# Tuning a minibinder against COG2929, one design at a time

The target is COG2929 from uncultured Candidatus Thioglobus sp., possibly one domain of the protein.

Target sequence: MDNFEYDIEKSQANKVKHSLDFEQAKLLWDDAYVIELSSKQTQGKDRFLLLGKIKHRHYTAIITYRGTNIRIISVRSSRKNEVKFYESNRFRQEV

Starting binder: EEEQEVDVRIVLKDEDDGGEIIFEFRLILRRNSDGSISLRLIDLDVKIEIIDEDDEEPETFYLNLKKNGKDSLSIVKSLIKDN

The predicted pose of the binder on its target:
């Protein structure tokens, strides 16, 4: 799955607010240690949370799948507790 | 030698935005004849609650990290140590 879609205005706003647009957020899919969690509250349509890292910065994204496309809904810098979870999980996979 | 099943809940709360990550473990504790304690992980669930800036209500995301063996215990031990 390497076709992406997103709202262009939302992507531009995200760059202003979080220093990352959704084009740059595609790099999260290069993270071998990305963590994906699923929502059970969305009827017929599942949203997913990604915890990942681009270079040395951690990001948290919300996405959904549309056929063969990945729709990026939002991306922000990870909070400290999210970083802690990500790094704890990444350490486990390295050993 | 006896075994006890223990349910443990650890909450990582972000002080800045109030977001929570909740870890729920189900463990078996076995007291060995030499007095030492053995741990076996039965289940590990992770829940993250997110309030997106554009949404008014929180959304919860789920992952079960159940794995057999040492690696799952590593995560449990790390989380317990840090809290």

All structures and mutation effects here come from computer predictions, not measurements.

## 1. Positions 63 and 71

In the binder, leucine 63, resting on target Leu37, goes to methionine, and aspartate 71, grazing target Arg92, to glutamate. Predicted affinity is about the same, so the starting design remains the reference, the best so far. Met63 also reaches target Ile35 and Phe85, and Glu71 forms a salt bridge with Arg92, but these contacts bring no net gain.

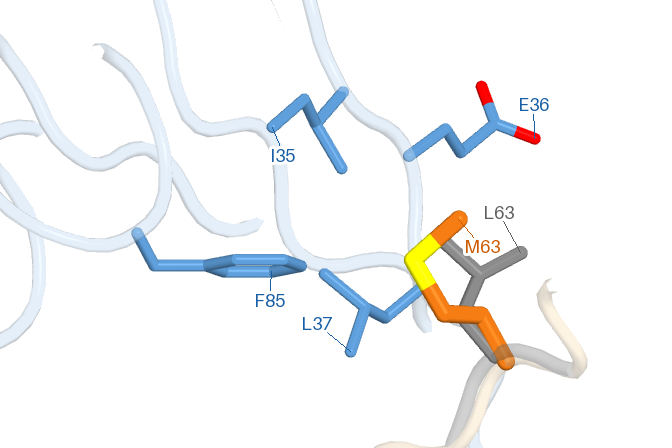
Leucine 63 to methionine, with the old side chain gray, the new one orange, and target Ile35, Glu36, Leu37 and Phe85 blue. In every panel, a dashed line is a polar contact in that particular model; the description keeps to bonds found in a majority of the models.

## 2. Positions 48, 62 and 63

Isoleucine 48, nestled against target Leu37, Leu49 and Phe85, becomes glutamate. Tyrosine 62, beside target Lys40, becomes histidine, and leucine 63 becomes phenylalanine. This design is predicted to bind more weakly. His62 keeps the old contacts and Phe63 adds some. Glu48 pairs with target Arg76 and Arg79, but abandons the hydrophobic patch and approaches the like-charged target Glu82, probably a poor trade.

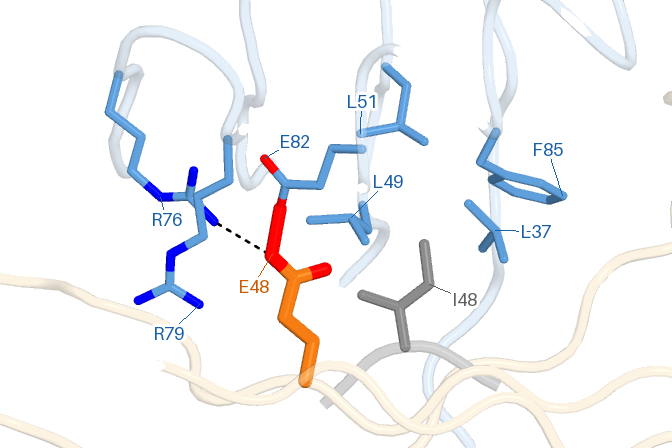
Isoleucine 48 to glutamate, near target Leu37, Leu49, Arg76, Arg79, Glu82 and Phe85.

## 3. Positions 20 and 61

Glutamate 20, at the edge of target Asn81, changes to methionine. Phenylalanine 61, surrounded by target Leu37, Ser38, Ser39, Arg47, Phe48, Leu49 and Ile62, changes to isoleucine. Predicted affinity decreases sharply, and no reliable pose emerges. A smaller, branched side chain probably cannot fill the ring's place.

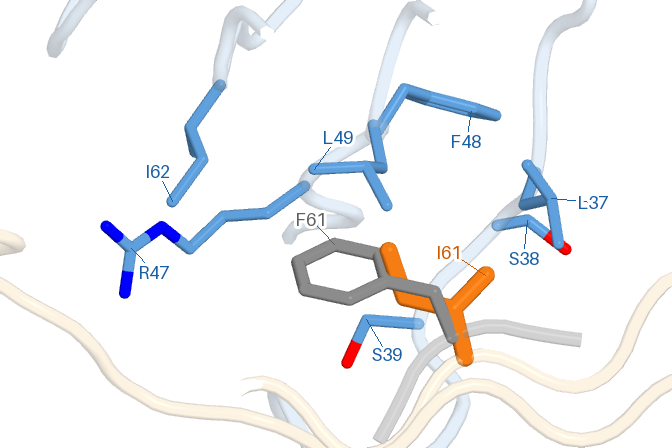
Phenylalanine 61 to isoleucine, overlaid on the reference pose among target Leu37, Arg47, Leu49 and Ile62.

## 4. Positions 59 and 61

Glutamate 59, which hydrogen-bonds to target Ser39 and pairs with Arg47, becomes histidine, while phenylalanine 61 becomes valine. Predicted affinity is far lower, and the binder's placement is uncertain. Losing the negative charge and shrinking the side chain at 61 could both contribute.

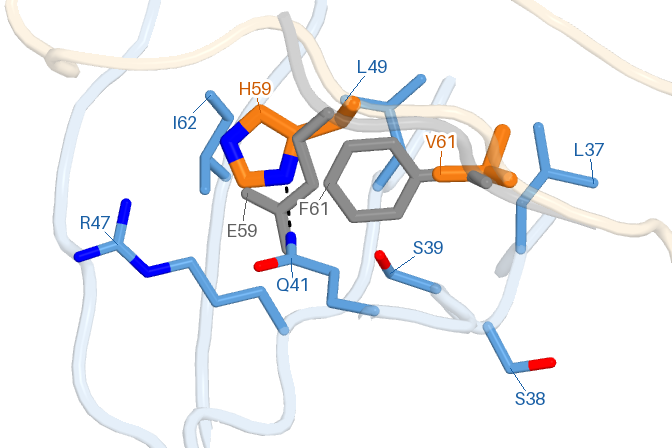
Phenylalanine 61 to valine and glutamate 59 to histidine, by target Leu37, Ser39, Arg47 and Leu49.

## 5. Positions 60, 63 and 75

Threonine 60, skimming target Ser38 to Gln41, goes to isoleucine. Leucine 63, on target Leu37, goes to glutamine, and isoleucine 75, against target Arg92, to methionine. The design is predicted to bind more tightly and becomes the reference.

Ile60 stays peripheral, while Gln63 keeps Leu37 and hydrogen-bonds to the backbone of target Glu36. Met75 stretches across target Phe85, Ser88, Asn89 and Arg92. Its flexible chain may suit that helix surface, though the credit cannot be divided.

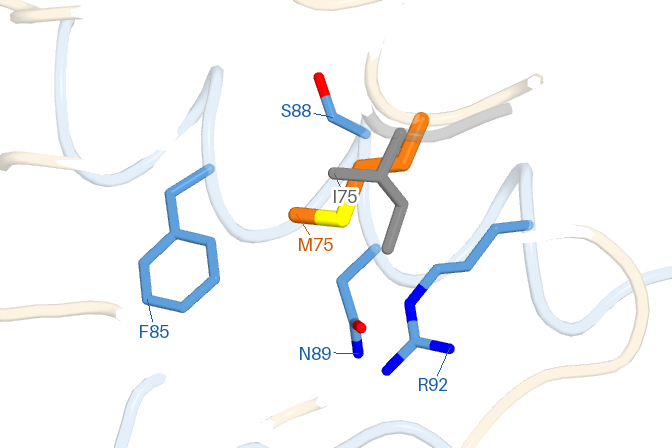
Isoleucine 75 to methionine, alongside target Phe85, Ser88, Asn89 and Arg92.

## 6. Positions 71, 78 and 81

Aspartate 71, just reaching target Arg92, becomes asparagine. Serine 78, hydrogen-bonded to target Ser88, becomes tyrosine, and lysine 81, with no steady partner, becomes serine. Predicted affinity increases, making this the new reference.

Tyr78 lies across target Lys84, Glu87 and Ser88, Ser81 makes a backbone hydrogen bond with Lys84, and Asn71 remains marginal. Broader coverage of the helix may help, as may removing a positive charge near Lys84.

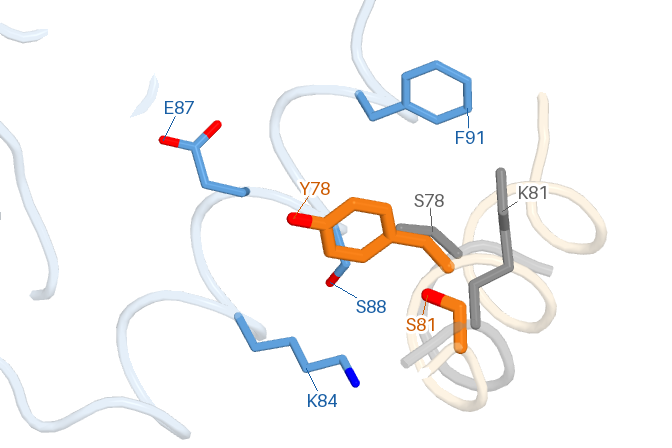
Serine 78 to tyrosine and lysine 81 to serine, by target Lys84, Glu87, Ser88 and Phe91.

## 7. Positions 14, 21 and 23

Aspartate 14, against target Arg79, changes to glutamate. Isoleucine 21, touching target Asn81, Glu82 and Phe85, also changes to glutamate, and phenylalanine 23, on Phe85, to leucine. The result is predicted to bind much worse.

Both glutamates hydrogen-bond to Asn81, but the binder's backbone bonds to it from Leu12 and Gly19 disappear. Positions 21 and 23 both lose Phe85, and Glu21 sits near Glu82. Lost hydrophobic contact and charge repulsion are plausible causes.

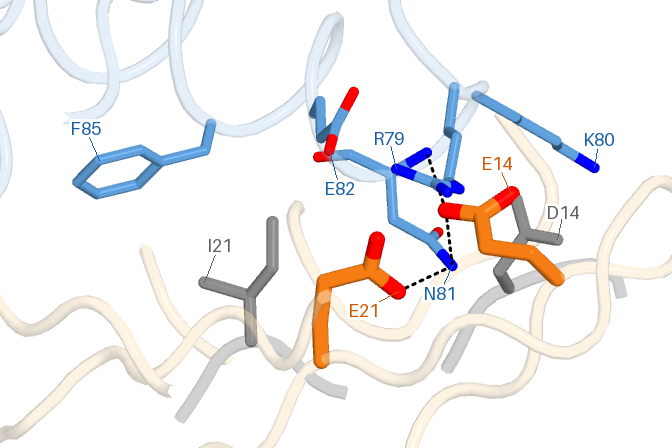
Aspartate 14 and isoleucine 21 to glutamate, near target Arg79, Asn81, Glu82 and Phe85.

## 8. Positions 21, 23 and 79

Isoleucine 21 goes to leucine and phenylalanine 23 to methionine, both at target Phe85. Leucine 79, which touches target Ser88 and has a backbone bond to Lys84, goes to phenylalanine. Predicted affinity is lower. Leu21 and Met23 still reach Phe85, but Leu21 loses Glu82, and although Phe79 leans on Lys84, the backbone bonds from 79 and 81 vanish. Shape seems to matter as well as hydrophobicity.

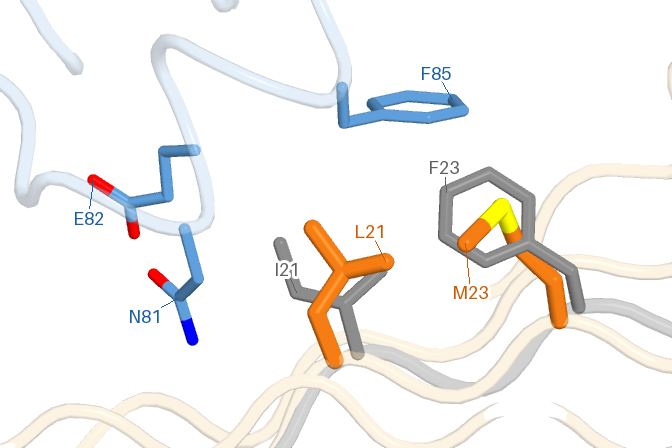
Isoleucine 21 to leucine and phenylalanine 23 to methionine, facing target Asn81, Glu82 and Phe85.

## 9. Positions 15, 44 and 74

Glutamate 15 becomes isoleucine and serine 74 becomes threonine, neither starting with a stable target contact. Leucine 44, brushing target Arg92, becomes phenylalanine. This variant is predicted to bind more weakly. None of the new side chains engages the target steadily, so the cause may be indirect: the binder's Tyr78 loses target Glu87, and Leu79 and Ser81 lose their bonds to target Lys84.

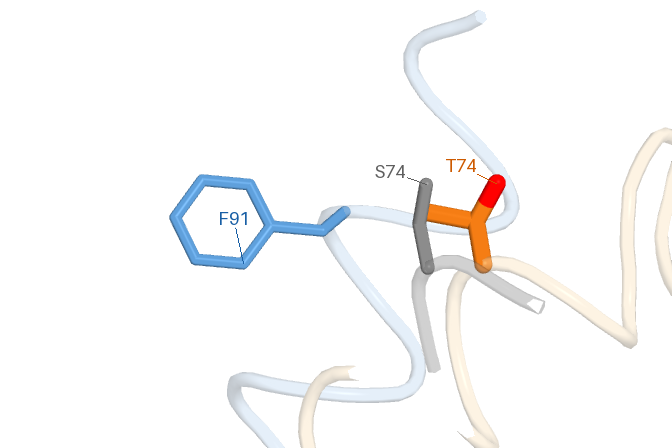
Serine 74 to threonine, near target Phe91.

## 10. Positions 14, 59 and 75

Aspartate 14, on target Arg79, changes to leucine. Glutamate 59, partner of target Ser39 and Arg47, and methionine 75, lying along the target helix, both change to tryptophan. Predicted affinity decreases.

Leu14 shifts to target Asn81, and Trp59 touches Arg47 without the salt bridge or the Ser39 bond. Trp75 gains target Phe91 but loses Phe85 and Asn89. Added bulk apparently does not replace what is lost.

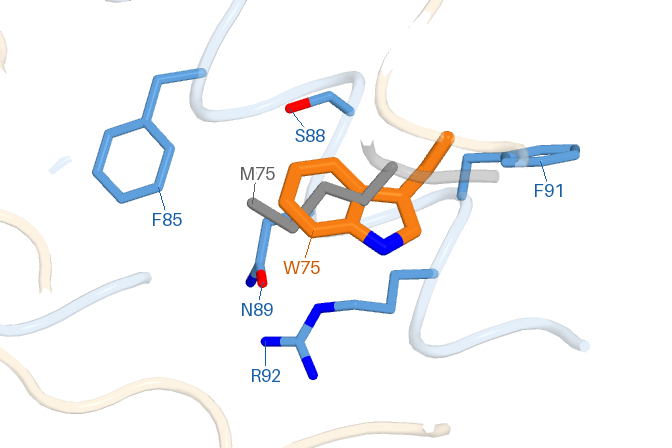
Methionine 75 to tryptophan, beside target Phe85, Ser88, Asn89, Phe91 and Arg92.

## 11. Positions 14 and 17

Aspartate 14 goes to asparagine and aspartate 17 to leucine. Both touch target Arg79, the latter through a salt bridge. Predicted affinity holds roughly level, and the reference stays. The replacements only skim Arg79, suggesting that these loop charges contribute little, as is common for exposed salt bridges.

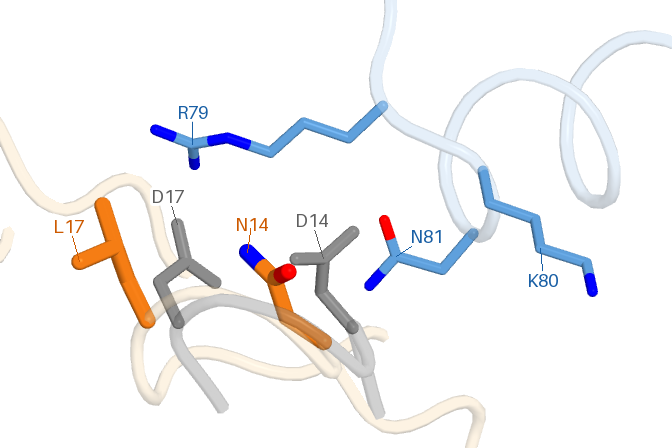
Aspartate 14 to asparagine and aspartate 17 to leucine, by target Arg79, Lys80 and Asn81.

## 12. Positions 23, 48 and 61

Phenylalanine 23, on target Phe85, becomes isoleucine. Isoleucine 48, in the hydrophobic patch, becomes aspartate, and phenylalanine 61, between target Leu37 and Arg47, becomes tyrosine. The design is predicted to bind far more weakly, with no trustworthy pose. A charge and a hydroxyl may both be costly to bury here, so tyrosine cannot be judged alone.

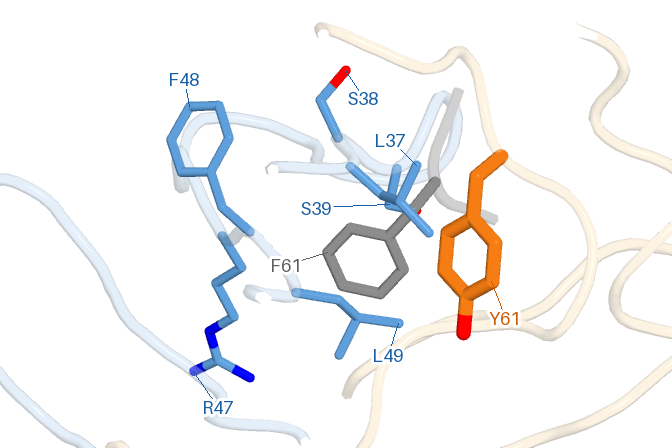
Phenylalanine 61 to tyrosine, among target Leu37, Ser39, Arg47 and Leu49.

## 13. Positions 44 and 83

Leucine 44 changes to glutamine and asparagine 83 to methionine. The originals only graze target Arg92 and Lys84, respectively. Predicted affinity is much lower, and the complex cannot be modelled with confidence. The contacts do not explain this, though Leu44 may support the binder's own fold.

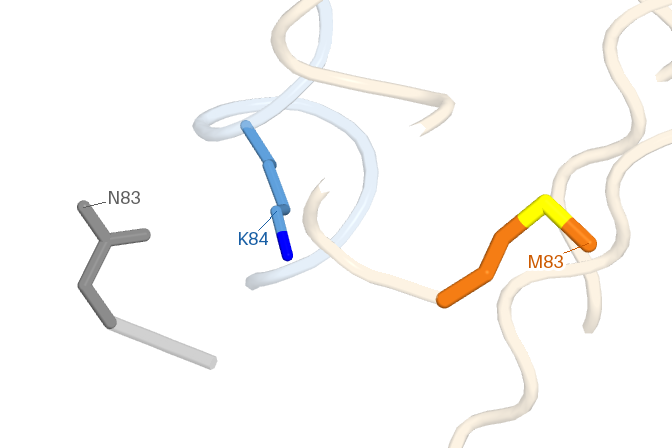
Asparagine 83 to methionine, overlaid on the reference pose near target Lys84.

## 14. Positions 13 and 55

Lysine 13, on the fringe of target Asn81, goes to proline. Aspartate 55, salt-bridged to target Arg47, goes to glutamate. Predicted affinity is essentially unchanged, and neither mutation is kept. Pro13 remains peripheral and Glu55 gives up the bridge, which therefore looks dispensable.

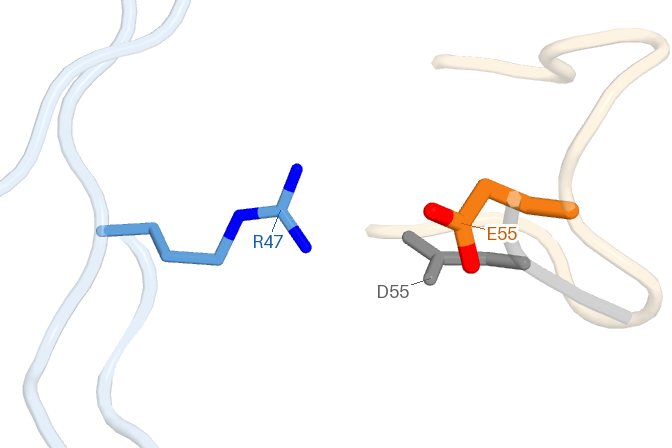
Aspartate 55 to glutamate, near target Arg47.

## 15. Positions 52 and 55

Aspartate 52, against target Ile62, and aspartate 55, paired with target Arg47, both become glutamate. This design is predicted to bind better and takes over as the reference.

Glu52 forms salt bridges with target Arg76 and Arg79, while Glu55 has no lasting contact. The binder's Glu15 also pairs with target Lys80. Since Glu55 brought no gain in design 14, the longer reach of Glu52 is the likelier explanation.

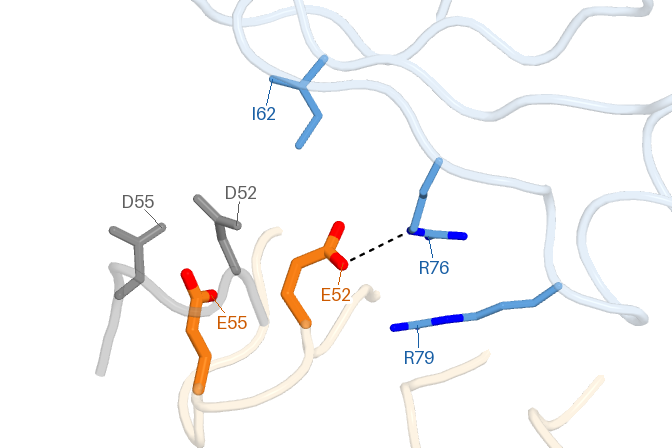
Aspartates 52 and 55 to glutamate, with the old binder overlaid on the new pose near target Ile62, Arg76 and Arg79.

## 16. Positions 18, 21 and 78

Glycine 18, whose backbone bonds to target Arg79, changes to aspartate. Isoleucine 21, by target Glu82 and Phe85, changes to glutamate, and tyrosine 78, across the target helix, to glutamine. Predicted affinity decreases steeply, leaving no dependable pose. Glu21 may again clash in charge with Glu82, but losing the ring or glycine's flexibility could also hurt.

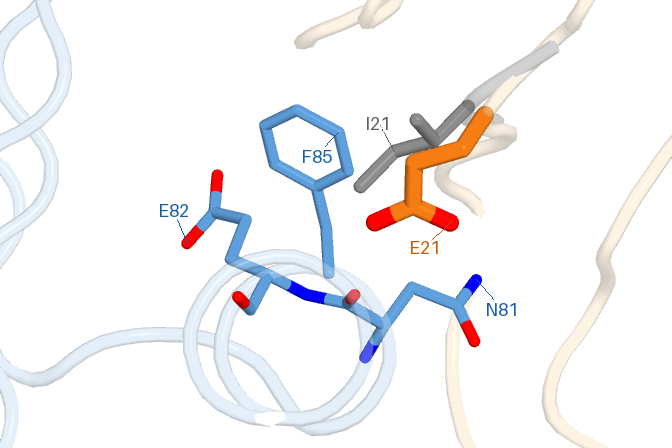
Isoleucine 21 to glutamate, facing target Asn81, Glu82 and Phe85.

## 17. Positions 13 and 65

Lysine 13, still only brushing target Asn81, becomes proline. Leucine 65, which touches target Phe85 and has a backbone bond to Arg92, becomes isoleucine. The variant is predicted to bind worse. Ile65 rests on Arg92 but loses both the bond and Phe85. Proline was tolerated in design 14, so position 65 is the likelier cause.

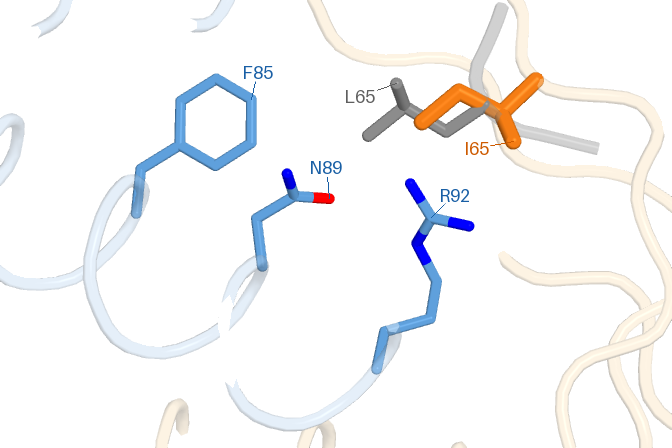
Leucine 65 to isoleucine, near target Phe85, Asn89 and Arg92.

## What this target wants

Design 15, which also carries the mutations of designs 5 and 6, is the best overall. It has a confidently modelled interface and is predicted to bind far more tightly than the start.

Final binder: EEEQEVDVRIVLKDEDDGGEIIFEFRLILRRNSDGSISLRLIDLDVKIEIIEEDEEEPEIFYQNLKKNGKNSLSMVKYLISDN

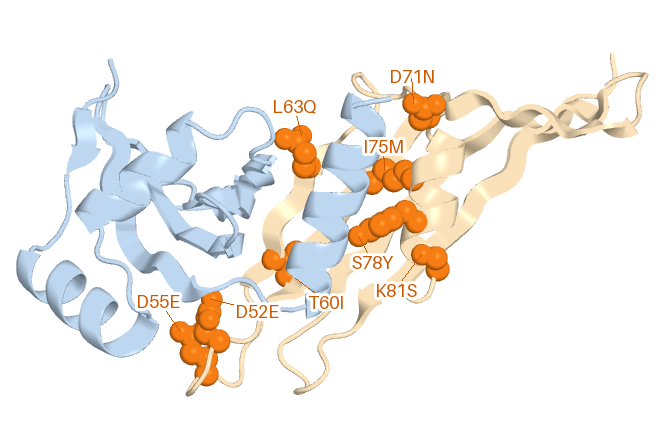
The final complex, with the target pale blue, the binder pale orange and the changed side chains as orange spheres.

The predictions favor a closely fitted hydrophobic center. The binder's Phe61 sits among target Leu37, Arg47 and Leu49, next to Tyr62, whose backbone pairs with target Ser38. Binder Ile21, Phe23, Val46, Ile48 and Leu65 gather around target Phe85.

Along the target helix from Lys84 to Arg92, the favored binder has a flexible Met75, an aromatic Tyr78, and backbone bonds from Leu79 and Ser81. At the rim, it has glutamate at 52 for target Arg76 and Arg79, glutamate at 59 for target Arg47, and glutamine at 63 for the backbone of target Glu36.

The predictions argue against replacing Phe61, putting acids at 21 or 48, reshaping the side chains around Phe85, or altering Leu44 despite its slight contact. Every design changed several residues at once, so these preferences for individual positions remain inferences.